Researcher: The target is the bacterial phosphohistidine phosphatase SixA.

Target sequence: MRLFIVQHGNALPKEVDPERGLSESGKQDVANVAAFLTRGNVQVEWIFHSGKKRAWETAELFRECLIGDGHFDERDGIAPLDPVVPVVKEIQNLSKDTMFVGHLPFVGKLVAHLITGNEDIGVVSFTPGTVVCLERDENEIWSVAWVVRPELLKSLN

Starting minibinder sequence: SATENDLEDLMDEEDADDSPASEKRQYEELKKYVSTPEFDRAYEEYRRLRRANNAAVREGASERERERRNAEYRRARRNLIDVILRLQ

Computed backbone of the complex, before any changes:
Amino acid sequence: MRLFIVQHGNALPKEVDPERGLSESGKQDVANVAAFLTRGNVQVEWIFHSGKKRAWETAELFRECLIGDGHFDERDGIAPLDPVVPVVKEIQNLSKDTMFVGHLPFVGKLVAHLITGNEDIGVVSFTPGTVVCLERDENEIWSVAWVVRPELLKSLN
Amino acid sequence: SATENDLEDLMDEEDADDSPASEKRQYEELKKYVSTPEFDRAYEEYRRLRRANNAAVREGASERERERRNAEYRRARRNLIDVILRLQ
Repeated sequence: MRLFIVQHGNALPKEVDPERGLSESGKQDVANVAAFLTRGNVQVEWIFHSGKKRAWETAELFRECLIGDGHFDERDGIAPLDPVVPVVKEIQNLSKDTMFVGHLPFVGKLVAHLITGNEDIGVVSFTPGTVVCLERDENEIWSVAWVVRPELLKSLN
Repeated sequence: SATENDLEDLMDEEDADDSPASEKRQYEELKKYVSTPEFDRAYEEYRRLRRANNAAVREGASERERERRNAEYRRARRNLIDVILRLQ
């Protein structure tokens, strides 16, 4: 079973957009990552986002990775300062490949907790639009399969 | 170190929650980037003006007073972000 943990793309400052939607470069960065994952045949059965405009817009760009009868939902509990343990407990019962689109520090702490058991031991250097793929083995042990940061893809174009 | 994007997320709570527990979580996360008297003063001014801004809606304040408190809050918010970016 795979998890895809996403930091939303670069968002506008509140002074420019009170709802803090994605910047044009943020949209392009996320679109590039989504296209790359689609070419790699990455498929997910669920996409969750926090409901913040920047997270929803990012998740929309990853909708091309969603299987035809997959689910796309807003959910509570993945805002920047939400505790990770409730979501970690939900993940224990997941059997479907799932994407979570959220925010630092939450997404960093979630990955840290799954990999090390300690949310304060950072293991991934996120930039806006980063996707982390985590895999769980038959013994419930999590590992990082890969990380894609938008900066990696800019050098390929 | 934090980017402006990440700091904006920490200070953009969806429900405008100003409970002591929510404020403690926010303060503790911000303090990881910088822990100085200048930061503490900027955070306390931000916290005070955020609370005053949220209270204006609950108190039924006039449109002029709501606008005034909102402007003060936005300036304090921007100042706090700038202080953290400079000092980290």

Modeller: Every structure here, and every gain, loss or lack of change, is computed rather than measured.

Researcher: What does D9W do in the binder's first helix?

Modeller: It brings a large predicted loss. Binder D9 forms salt bridges with target R20 and R54 and hydrogen bonds with H8 and H103. The tryptophan mutant has no reliable pose, probably because a bulky, neutral ring cannot replace a small carboxylate among these arginines and histidines.

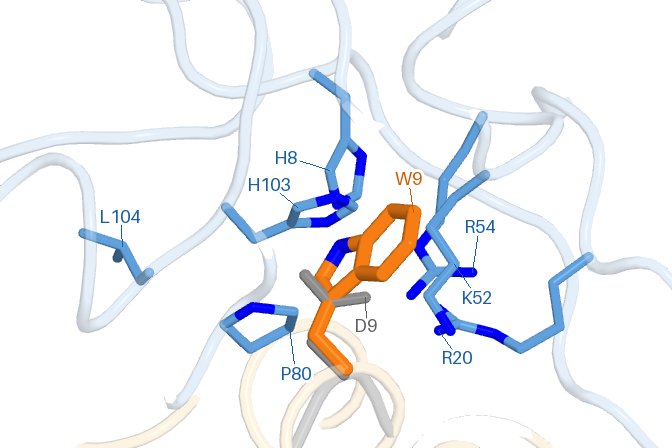
D9W is overlaid on the template's pose, with the old side chain gray, the new one orange, and target residues including H8, R20, R54 and H103 blue. Here and below, any dashes link polar atoms that lie close in one sampled model; some don't hold up in repeat predictions, and the text doesn't count them.

Researcher: And E8R, one position earlier?

Modeller: The predicted loss is again large. Binder E8 pairs with target R20 while lying near the like-charged E15. Arginine pairs with E15 instead, and binder R78 loses its bridge to that residue as binder R77 acquires one. Placing a positive charge against target R20 may be the main cost.

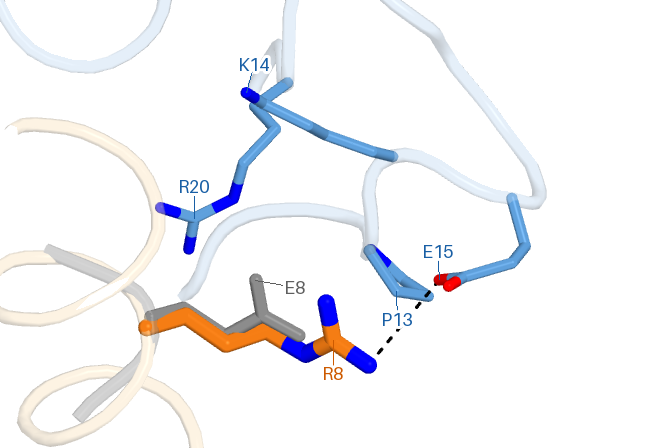
E8R is shown with target P13, K14, E15 and R20.

Researcher: What about E44A in the third helix?

Modeller: The prediction is essentially unchanged. Neither side chain keeps contact with the target, which likely explains the indifference, although binder R74 now rests against target K14. The starting design remains the template.

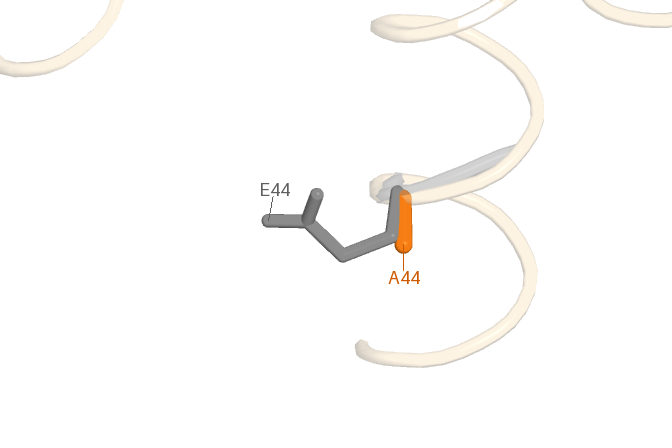
E44A is shown with no target residue near enough to draw.

Researcher: How does N5Y in the first helix fare?

Modeller: It gives a predicted loss. Binder N5 hydrogen-bonds to the backbone of target A11 and touches P128. Tyrosine lies against target N10 and A11 without that bond. Binder D6 also loses its hydrogen bond to target Q7, E8 its bridge to target R20, and D9 its packing against target H103, suggesting that the ring unsettles the helix's fit.

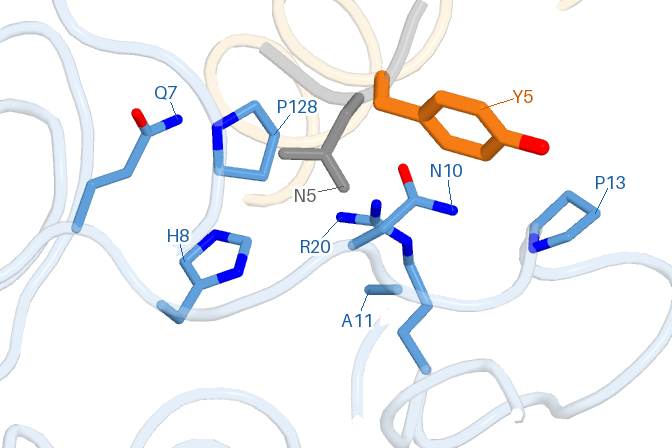
N5Y is shown with target Q7, N10, A11, R20 and P128.

Researcher: What happens with D9F?

Modeller: A large loss is predicted, and the binder cannot be placed with confidence. Phenylalanine is smaller than tryptophan, but it offers neither the charge nor the hydrogen bonding that aspartate brings to the target's arginines and histidines.

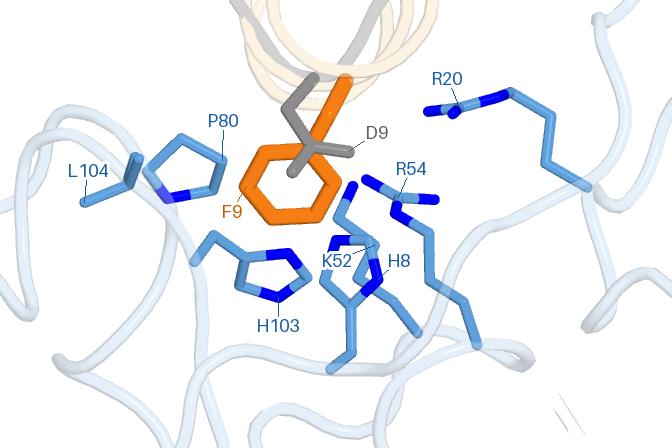
D9F is overlaid on the template's pose beside target H8, R20, R54 and H103.

Researcher: And D9Q+K32Q, which also changes the second helix?

Modeller: Together they produce a large predicted loss, with no dependable pose. Glutamine can hydrogen-bond but lacks the charge behind D9's salt bridges. K32Q removes a lysine that pairs with target D120 while sitting near the positive K109. The other mutants at position 9 make D9Q the likelier cause, but this pair does not isolate it.

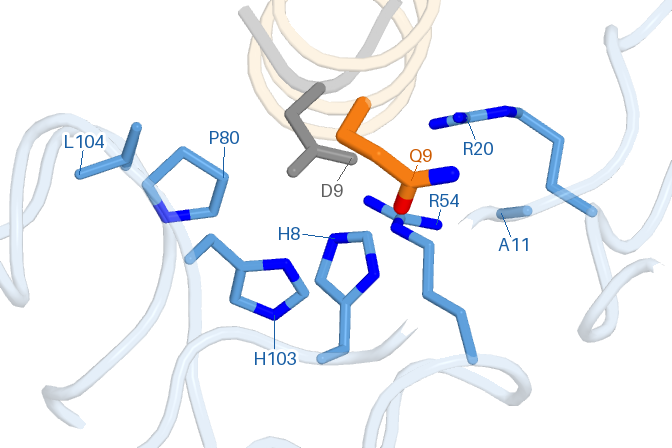
D9Q is overlaid on the template's pose among target H8, R20, R54 and H103.

Researcher: What about E4Y+E14R, in the first helix and the following loop?

Modeller: That mutant shows a predicted loss. Binder position 4 goes from grazing target P13 to grazing E15, and position 14 only brushes target K52 either way. Such faint contacts explain little, though replacing two acids may be unfavorable near a largely positive surface.

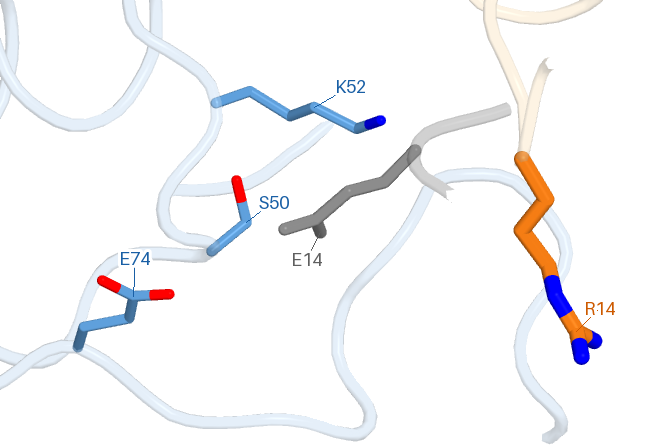
E14R is shown with the target's S50, K52 and E74.

Researcher: What does R74E do in the fourth helix?

Modeller: It yields a predicted gain and becomes the template. The arginine hardly reaches target E15, whereas glutamate lies against target K14 and forms a salt bridge with it. That pairing apparently outweighs having the negative E15 nearby.

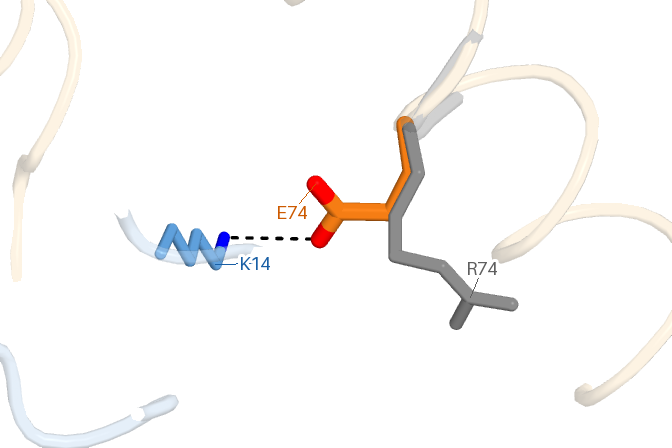
R74E is shown with target K14.

Researcher: On that template, how does D9Q+D12E do?

Modeller: It suffers a large predicted loss, and no trustworthy pose emerges. In the template, binder D9 and the loop residue D12 both pair with target R20 and R54. The mutant neutralizes one acid and lengthens the other. Losing D9 could be enough, so the effect of D12E alone remains unknown.

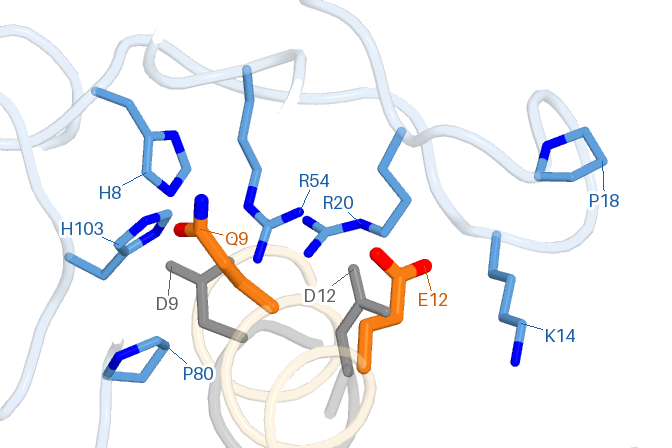
D9Q+D12E is overlaid on the template's pose near target H8, R20, R54 and H103.

Researcher: And E8G+L10M, both in the first helix?

Modeller: The pair gives a predicted gain, and both mutations are carried forward. Glycine gives up the salt bridge to target R20 but removes an acid from beside target E15. Methionine keeps leucine's contact with target P105, though not with L81. Elsewhere, binder N5 leaves target P128 and gains a backbone hydrogen bond with R20, binder E13 pairs with target K14, and binder E4 comes near target E15. The helix may settle more favorably, but neither mutation can be credited alone.

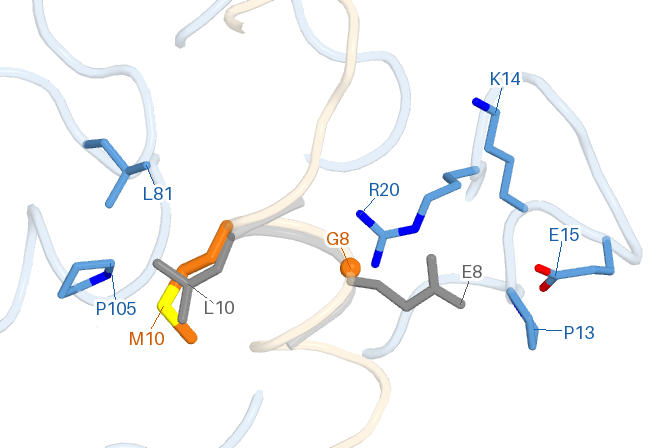
E8G+L10M is shown with target P13, E15, R20, L81 and P105.

Researcher: What comes of R78Y in the fourth helix?

Modeller: A loss is predicted. Binder R78 lies against target E15 and forms a salt bridge with it, while tyrosine makes only glancing contact. This spot seems to favor a positive partner for the target's acid.

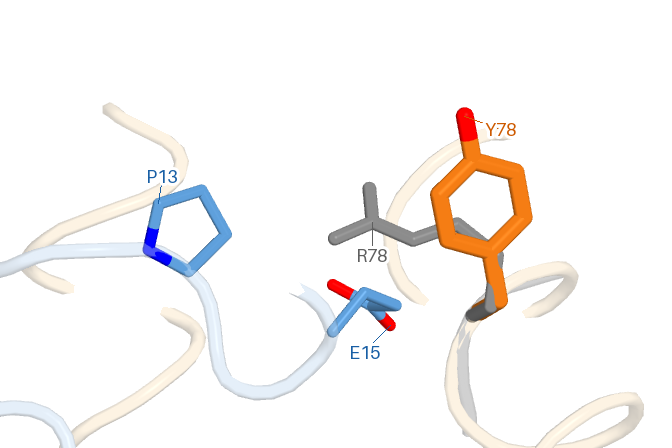
R78Y is shown with target P13 and E15.

Researcher: What about A16V, in the loop after the first helix?

Modeller: This is a predicted gain, so V16 joins the template. Alanine has no lasting target contact. Valine just reaches target L81, and binder M10 now packs against that leucine too. The larger nonpolar side chain may help fill out a small hydrophobic patch, although its own contact is slight.

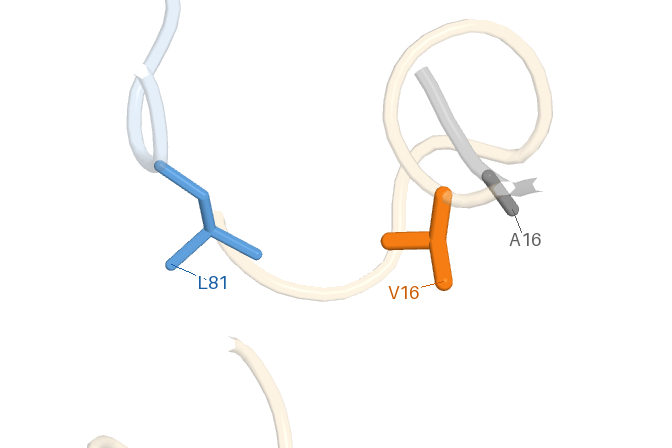
A16V is shown with target L81.

Researcher: How does D6R+E74D fare, across the first and fourth helices?

Modeller: The predicted loss is large, and the pose is unresolved. In the template, binder D6 hydrogen-bonds to target Q7, and binder E74 pairs with target K14. A long, positive arginine may not fit at position 6, and aspartate may be too short at 74. Their contributions cannot be separated.

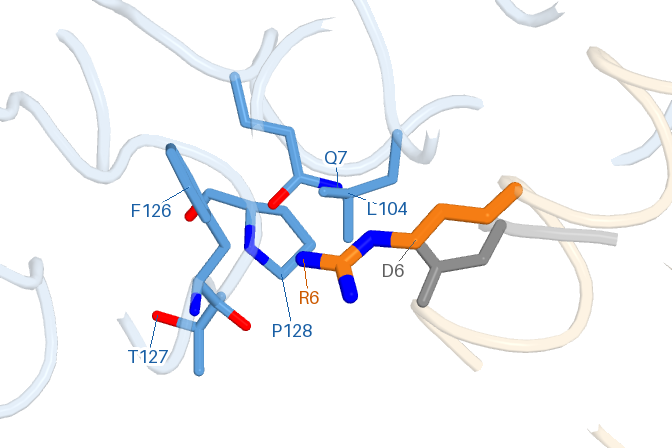
D6R is overlaid on the template's pose beside target Q7, L104 and P128.

Researcher: And R77E in the fourth helix?

Modeller: It comes out as a predicted loss. Binder R77 rests against target K14 despite their like charges. Glutamate makes a salt bridge there, but binder E74 loses both its bridge and its packing with the same lysine. The new acid seems to displace an existing partner instead of adding one.

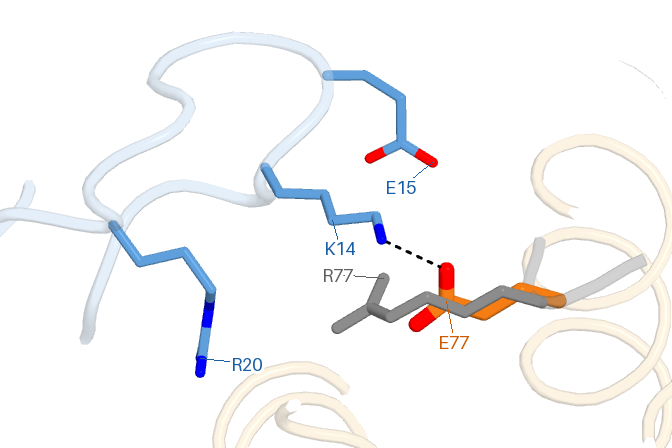
R77E is shown with target K14, E15 and R20.

Researcher: What does the loop mutation E13P do?

Modeller: Its predicted effect is neutral, and the template keeps E13. Proline gives up the salt bridge to target K14 and scarcely contacts it. That bridge may be dispensable because binder E74 already pairs with the lysine.

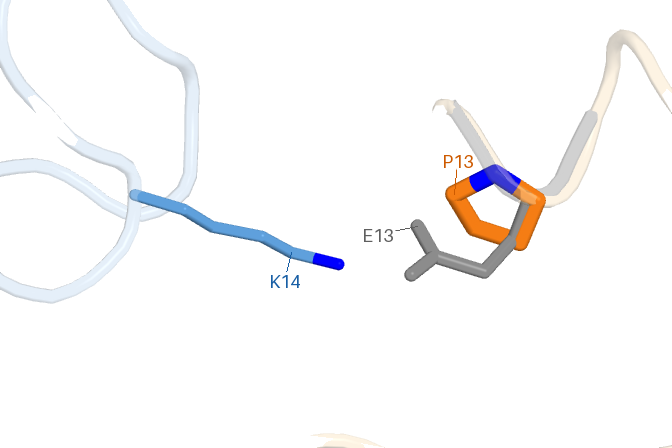
E13P is shown with target K14.

Researcher: What about Q26V+E29T in the second helix?

Modeller: The result is a predicted loss. Binder Q26 packs against target L81, which valine hardly reaches. Threonine keeps E29's contact with L81 but loses target P105 and the salt bridge to K109. Binder M10 also leaves L81, and G8 loses a backbone hydrogen bond with target R20, although N5 regains target P128. The shorter, branched side chains probably lack reach, but either mutation could be responsible.

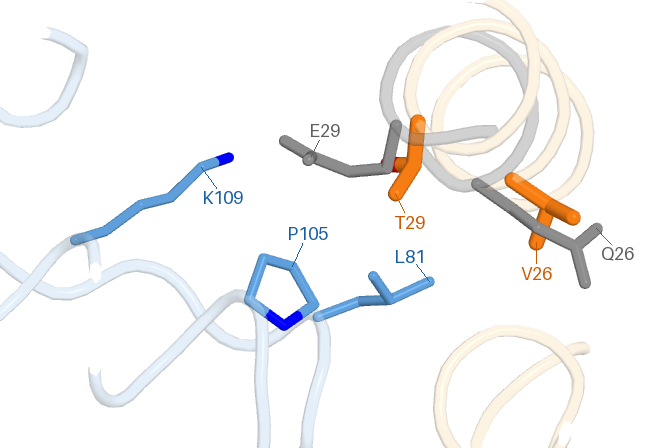
Q26V+E29T is shown with target L81, P105 and K109.

Researcher: Which design ranks highest overall?

Modeller: The one carrying E8G+L10M+A16V+R74E, with a large predicted gain over the start and a confidently modelled interface.

Final sequence: SATENDLGDMMDEEDVDDSPASEKRQYEELKKYVSTPEFDRAYEEYRRLRRANNAAVREGASERERERRNAEYERARRNLIDVILRLQ

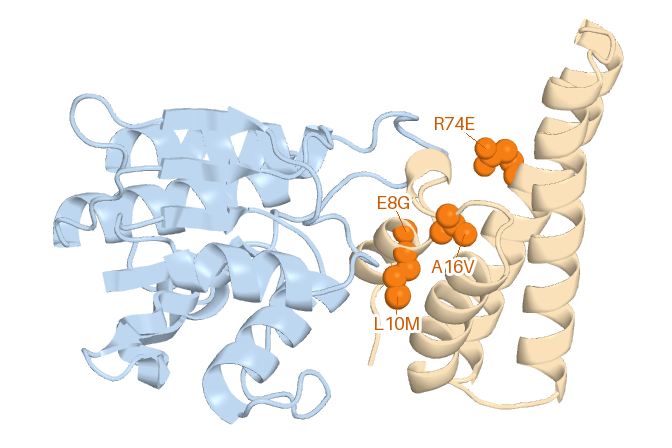
The final complex shows the target in pale blue and the binder in pale orange, with side chains that differ from the start as orange spheres.

Researcher: What does SixA want from a binder?

Modeller: The predictions favor an acidic first helix and loop, centered on an aspartate at binder position 9 that engages target H8, H103, R20 and R54. Every mutant replacing it shows a large predicted loss. In the final model, binder D12, E14 and D15 pair with target K52, and D12 also with R54. Small polar side chains at binder positions 5 and 6 supply hydrogen bonds to target A11 and Q7.

Around target L81 and P105, the favored design has nonpolar M10, introduced together with G8, and V16, alongside the long Q26 and E29, the latter also pairing with target K109. On the fourth helix, the predictions favor glutamate at 74 for target K14 and arginine at 78 for target E15.

They disfavor aromatic replacements at binder positions 5, 9 and 78, arginine at 8, shortening 26 and 29 together, and an acid at 77 that appears to compete for an already paired lysine.